A tyrosine near the end of the chain marks one edge of this site on ribosomal RNA large subunit methyltransferase H from Acidobacteriota. The binder is a 65-residue helical miniprotein.

Target: MKIQLLSVGKPKDVEAGRLHDRYAERVRQLGVPWDCRWVPEERLGSKYSDAHVRQREARSLLATLDARDRVIALHPAGTLRDTEQLARELPGWCRPRGVFVIGGPTGLHDDVLERSHLVWSLSPLTFPHELARVVLAEQLYRALSLQRGLPYHKA

Starting binder: GDDDDDALAEELFRLALRLLESNDPLAEELVRLMARLMRRRIRSRRGRRRFRRAFRRAARAARRS

The predicted pose of the binder on its target:
Amino acid sequence: MKIQLLSVGKPKDVEAGRLHDRYAERVRQLGVPWDCRWVPEERLGSKYSDAHVRQREARSLLATLDARDRVIALHPAGTLRDTEQLARELPGWCRPRGVFVIGGPTGLHDDVLERSHLVWSLSPLTFPHELARVVLAEQLYRALSLQRGLPYHKA
Amino acid sequence: GDDDDDALAEELFRLALRLLESNDPLAEELVRLMARLMRRRIRSRRGRRRFRRAFRRAARAARRS
Repeated sequence: MKIQLLSVGKPKDVEAGRLHDRYAERVRQLGVPWDCRWVPEERLGSKYSDAHVRQREARSLLATLDARDRVIALHPAGTLRDTEQLARELPGWCRPRGVFVIGGPTGLHDDVLERSHLVWSLSPLTFPHELARVVLAEQLYRALSLQRGLPYHKA
Repeated sequence: GDDDDDALAEELFRLALRLLESNDPLAEELVRLMARLMRRRIRSRRGRRRFRRAFRRAARAARRS
């Protein structure tokens, strides 16, 4: 079981980064490898469509993947899971490695969604990318805590 | 519109409550980060007031062990 967070755009908010790292370290302390990777955000100016931006970002994202990776695309229109469902499903998502993909401001191209094992929604809310990274880390830690019988999650 | 901002504030409140269920100091930091990064998405004065109230309620709940 391994986790990679793959995102469009370099993380820049110091507070968000620090908080993300605190949750990620907790996941590692449970024996689950966690690493982060990012690809450049495409900024092509006003004469290029959002669809074109998404396509270029998808090319970059897909180029980082191994054929055996299980890809989880994060998208507000994806399926929701409560903590118990997530705890049950997460091991299967991450064998051999689960790659959680967060798109840029224009969203994710269909090529990424088609490559994905599933499309998951953290919340009905549309988060800024740096917040989505932290919420993801907390939700995965919460699910793993429940799976391990730790007293973090309260029903 | 104002209705969109009210819906956003309510969803943020529900998420904050879920995060704070753990009684973990990191959860308070996450809720504060969420408030900072989401504030620009809530445009109406009514929505912002509801969000601040929700945040205070969630913070009080977190301080009870």

Structures and outcomes alike are a model's predictions, not laboratory results. Each design is compared with the parent, the best binder so far.

At the outset, the binder's first helix lies along target L125, F127 and R142, the following loop meets Y152, and the second helix crosses target L19, L131 and V134.

The first design is E10D+L37F. Binder E10 has no lasting contact, while L37, in the second helix, rests on target L131. The model says the pair strengthens the interface, and it becomes the parent. F37 keeps L131 and adds target D13, A16, P128 and E130, while D10 stays free. The broader ring plausibly fills this patch better, though neither replacement is tested alone.

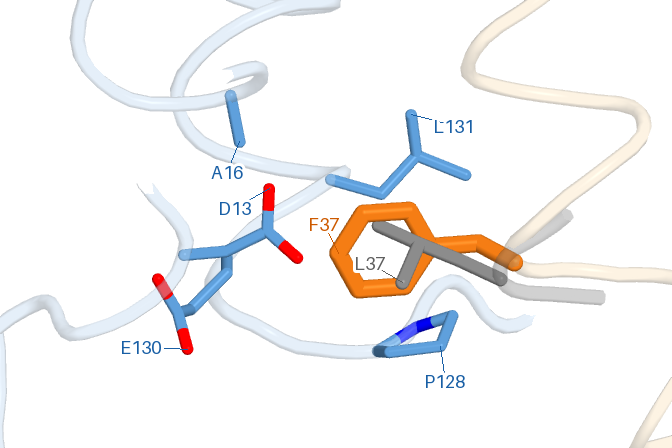
L37F beside target D13, A16, P128, E130 and L131, with the old side chain gray, the new one orange and the target blue. Here and below, any dashes link polar atoms that lie close in one sampled model; some don't hold up in repeat predictions, and the text doesn't count them.

R18D reverses the charge of a first-helix arginine that only grazes target T83, Q139 and R142. It has no predicted effect on binding, and the parent stays. D18 merely brushes R142, so the opposite charges apparently form no useful pair.

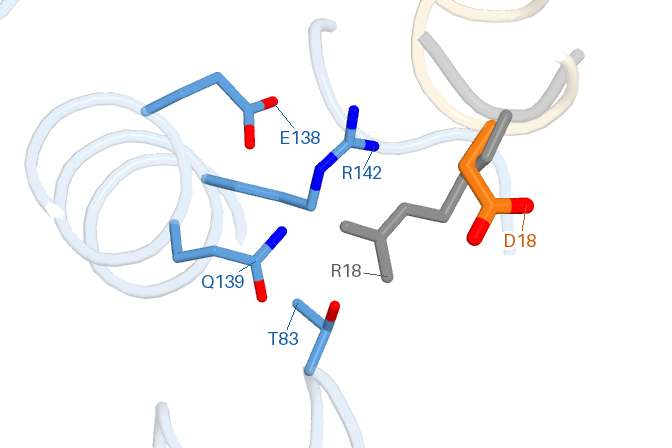
R18D with target T83, E138, Q139 and R142.

D4E+E29D changes a non-contacting aspartate and a second-helix glutamate that touches target L19 and forms a salt bridge with R22. Probably, the binder holds just as tightly in the model, and the pair is dropped. The shorter D29 keeps L19 but loses the bridge, which seems dispensable, although a new one between binder R18 and target E138 may compensate.

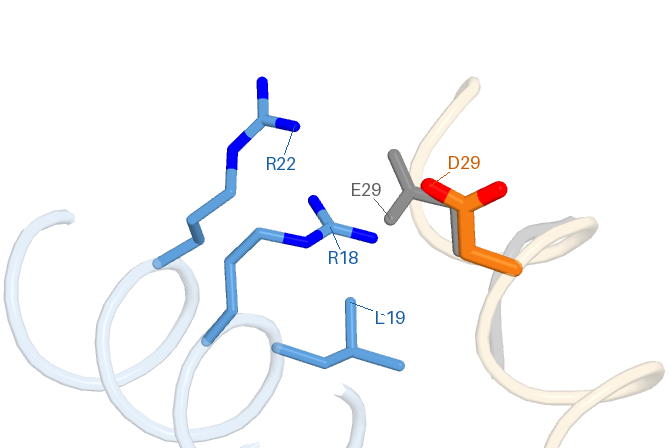
E29D with target R18, L19 and R22.

L33H replaces a second-helix leucine lying against target E15, A16, L131 and V134. Predicted binding stays level, and leucine remains. Histidine leaves L131 and V134, reaches target L19 and hydrogen-bonds to E15, perhaps trading hydrophobic burial for a polar contact of similar worth.

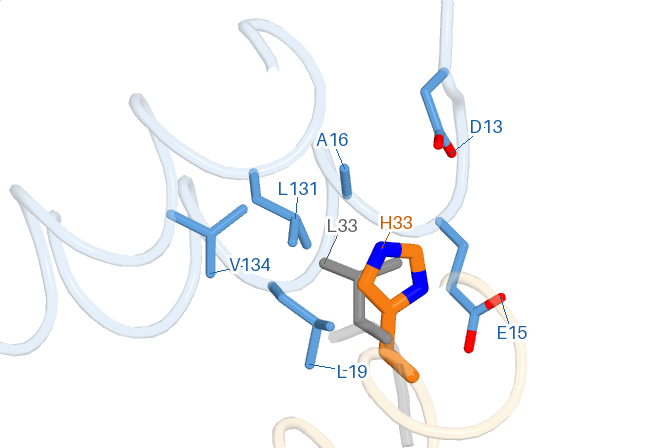
L33H among target D13, E15, A16, L19, L131 and V134.

A9V enlarges a first-helix residue that does not touch the target. The model says it strengthens the interface, and it joins the parent. Valine makes no contact either, though binder M38 now meets target F127. That contact also appears with R18D to no benefit, so the gain is unexplained.

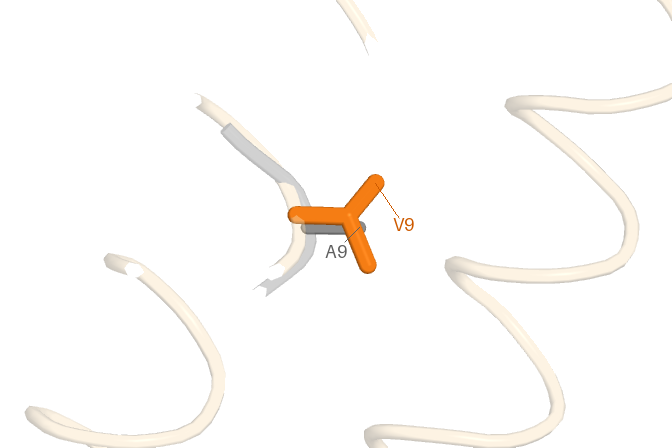
A9V, with no target residue near enough to draw.

L8R+A35V alters a first-helix leucine resting on target L125 and a second-helix alanine without a partner. The pair has no predicted effect on binding and is set aside. R8 still lies against L125, presumably through its aliphatic stem, and V35 touches nothing on the target.

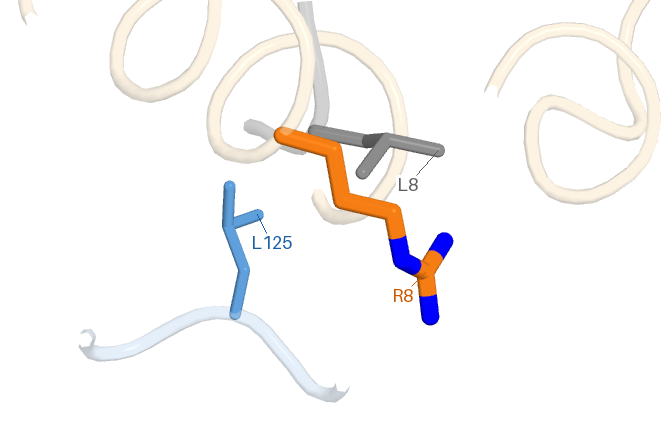
L8R beside target L125.

L12M+L19F replaces two first-helix leucines, which contact target L125 and E138 respectively. Probably, modelled binding is just as tight, and the parent stands. M12 keeps L125, while F19 keeps E138 and adds V135. Elsewhere, binder A27 loses its backbone hydrogen bond to target Y23 and E29 its salt bridge, so gains and losses may cancel.

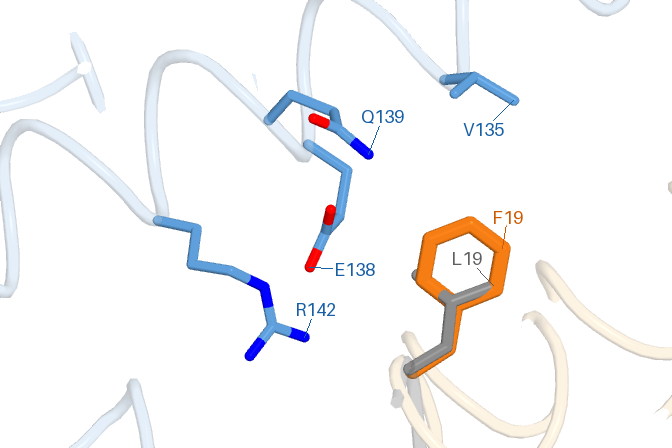
L19F with target V135, E138, Q139 and R142.

L15I+E21I changes a first-helix leucine lying on target F127 and a glutamate at the fringe of target R142, H153 and K154. Predicted binding rises, and both replacements are carried forward. I15 only skims S123, L125 and F127, and I21 only K154. However, binder S22 gains a hydrogen bond to target R142, and binder R18 settles against the same arginine. The benefit may come from a reseated helix, and it cannot be assigned to either isoleucine.

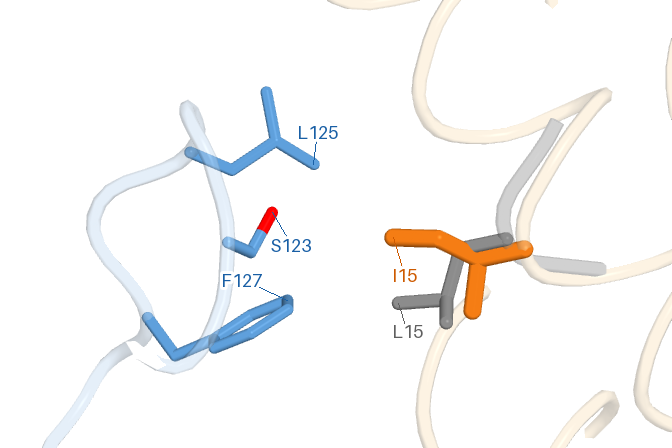
L15I with target S123, L125 and F127.

L19F now comes alone, again replacing the binder leucine against target E138. The model says it weakens the interface, and it is discarded. F19 touches E138 without reaching V135. Binder S22 loses its hydrogen bonds to target R142 and the Y152 backbone, and A27 again loses its bond to Y23. The ring seems to disturb its neighbours in both designs, but may cost more in this parent, or without M12.

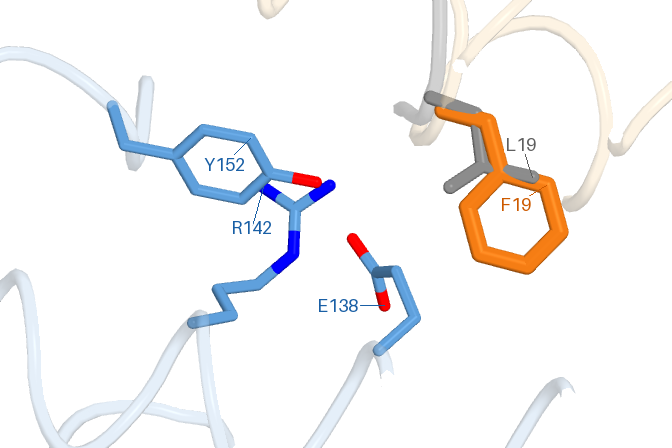
L19F with target E138, R142 and Y152.

S22T adds a methyl group to the serine ending the first helix, which lies against target Y152 and hydrogen-bonds to its backbone and to R142. It has no predicted effect on binding, and serine stays. Threonine keeps the Y152 contact without those bonds, while the backbone of binder R18 bonds to R142. The serine's bonds therefore look replaceable, and their loss may not fully explain the L19F result.

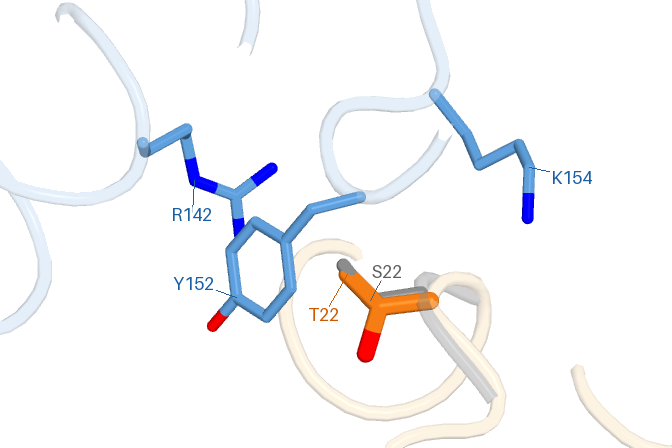
S22T with target R142, Y152 and K154.

L8W+I21Q replaces the binder leucine on target L125 and the isoleucine skimming K154. Probably, the binder holds less tightly in the model, so the parent is retained. W8 and Q21 keep the same partners, while binder M38 loses target P128. Tryptophan's bulk or glutamine's polarity could be responsible, but the contacts offer little explanation.

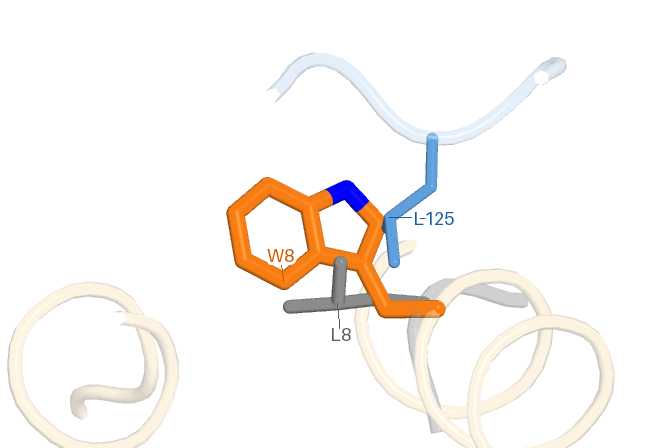
L8W beside target L125.

R18G+F37M removes the binder arginine lying against like-charged target R142, along with the ring spanning target D13, A16, P128, E130 and L131. Predicted binding stays level, and neither replacement is kept. G18 hardly reaches R142, and M37 holds only P128 and L131. Methionine may cover enough of the hydrophobic patch, or relief of charge repulsion may offset the lost ring.

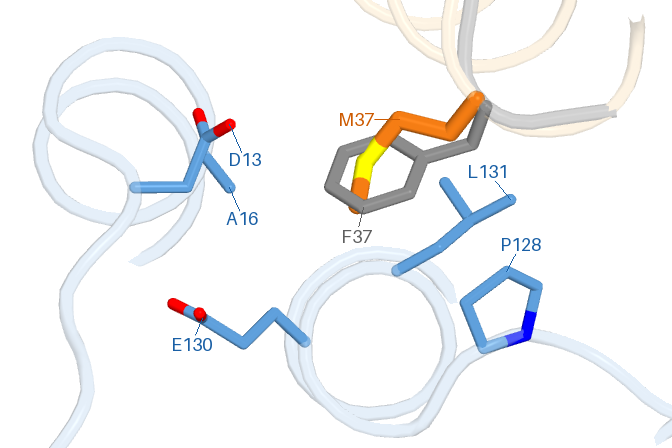
F37M with target D13, A16, P128, E130 and L131.

L12I+D24L changes a binder leucine on target L125 and the loop aspartate that touches Y152 and forms a salt bridge with R26. The model says the pair greatly weakens the interface, and it is rejected. I12 scarcely reaches L125, and L24 keeps Y152 but cannot pair with R26. Binder R18 and S22 also lose their hold on R142. Losing the charged anchor is a likely cause, though the branched isoleucine may share the blame.

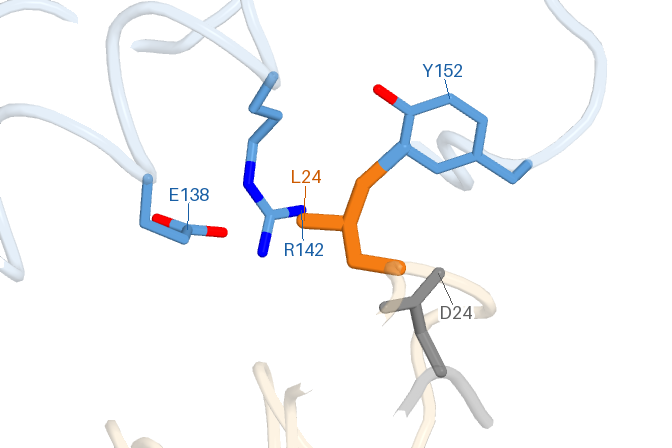
D24L with target E138, R142 and Y152, the old binder overlaid on the new pose.

S22F+M34F puts rings in place of the binder serine bonded to target R142 and Y152 and a second-helix methionine on L131. The pair is predicted to weaken binding and is dropped. F34 keeps L131 and adds F127, but F22 leaves both partners for target A155. Since threonine is tolerated without the hydrogen bonds, excess bulk is a likelier fault at position 22, though F34 may contribute.

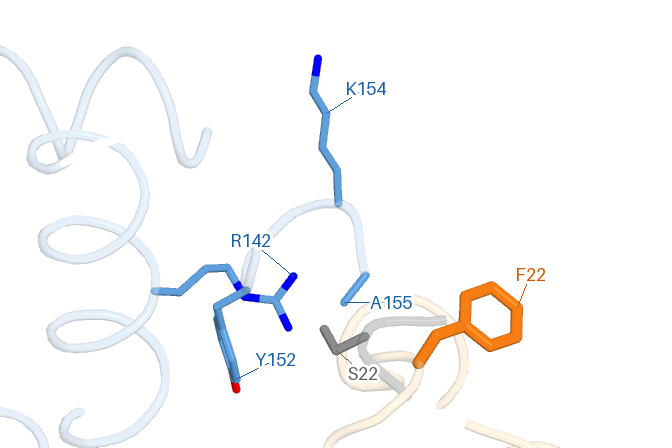
S22F with target R142, Y152, K154 and A155.

L26E+F37L replaces the second-helix leucine nestled among target L19, R22, Y23 and R26, and undoes the earlier phenylalanine that spans D13 to L131. Probably, modelled binding is less tight, and the parent stands. E26 forms salt bridges with both arginines but loses Y23, and L37 retreats to L131 alone. The new charge pairs apparently do not repay the lost hydrophobic contact, though the cost cannot be divided between the positions.

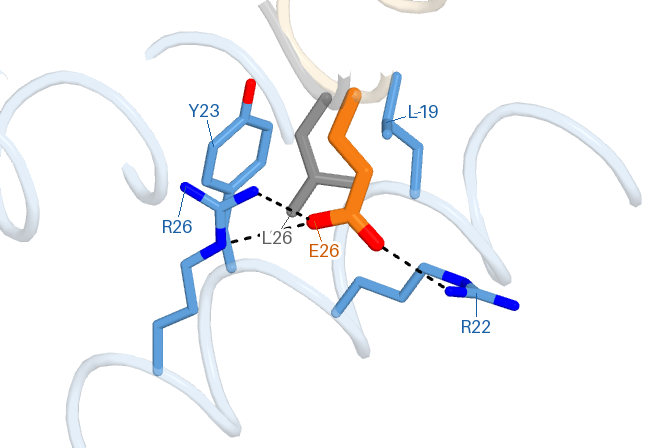
L26E with target L19, R22, Y23 and R26.

R57E reverses a charge in the binder's third helix, away from the interface. Predicted binding stays level, and arginine remains. E57 is equally out of contact, which probably explains the indifference.

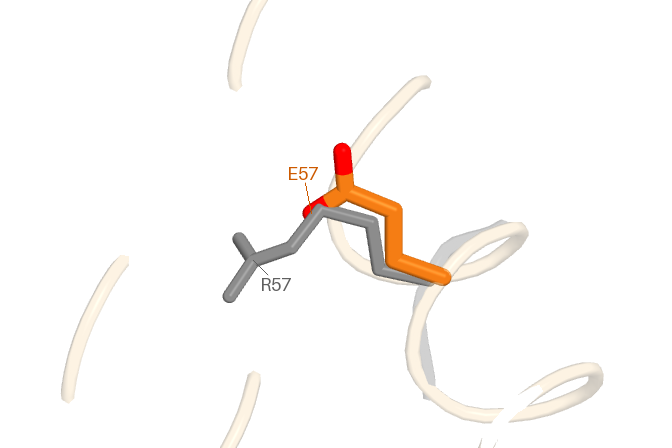
R57E, with no target residue near enough to draw.

R43S shortens a non-contacting arginine in the loop after the second helix. The model says it leaves the interface intact, and it is not adopted. Serine finds no partner either, suggesting the target asks little of this position.

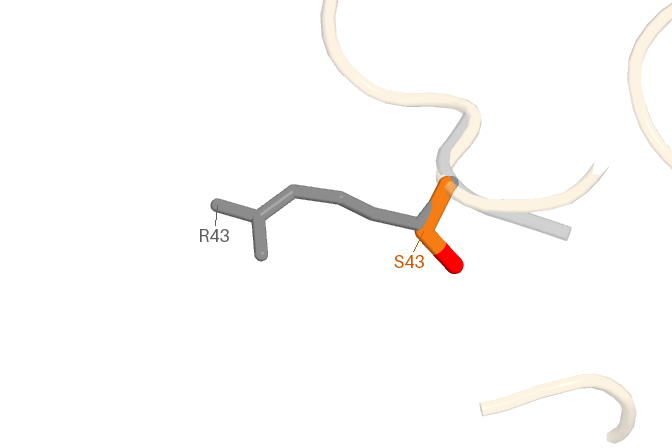
R43S, with no target residue near enough to draw.

The best design carries A9V+E10D+L15I+E21I+L37F. It is predicted to bind far better than the starting binder, with a confidently modelled interface.

Final binder: GDDDDDALVDELFRIALRLLISNDPLAEELVRLMARFMRRRIRSRRGRRRFRRAFRRAARAARRS

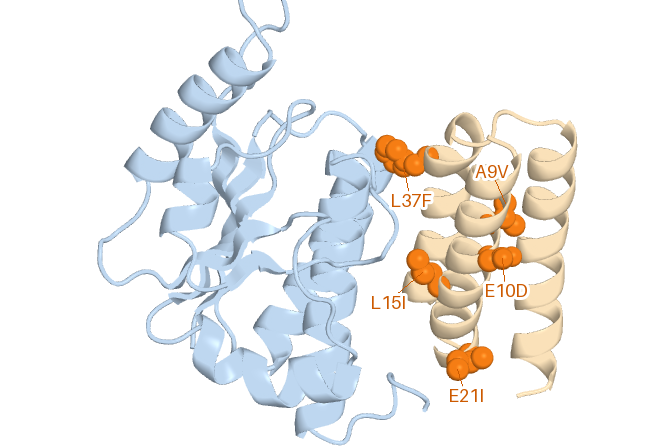
The final complex, with the target pale blue, the binder pale orange and side chains that differ from the start as orange spheres.

The predictions favor a hydrophobic second-helix face: binder L26 against target L19 and Y23, L30 and L33 over V134, and M34, F37 and M38 around L131 and P128. Phenylalanine or perhaps methionine suits position 37, and position 33 tolerates histidine. On the first helix, they favor leucines at 8 and 12 against target L125 and at 19 against E138. They also favor keeping V9 and the I15 and I21 pair, whose benefit appears indirect.

Near target Y152, the preferred arrangement is a small hydroxyl-bearing residue at binder position 22 and aspartate at 24, paired with target R26. Binder R36 pairs with target D13 and E15 but is never varied, while the charges at binder 18, 43 and 57 look negotiable. The predictions discourage phenylalanine at binder 19 and the combinations L8W+I21Q, S22F+M34F, L26E+F37L and, above all, L12I+D24L.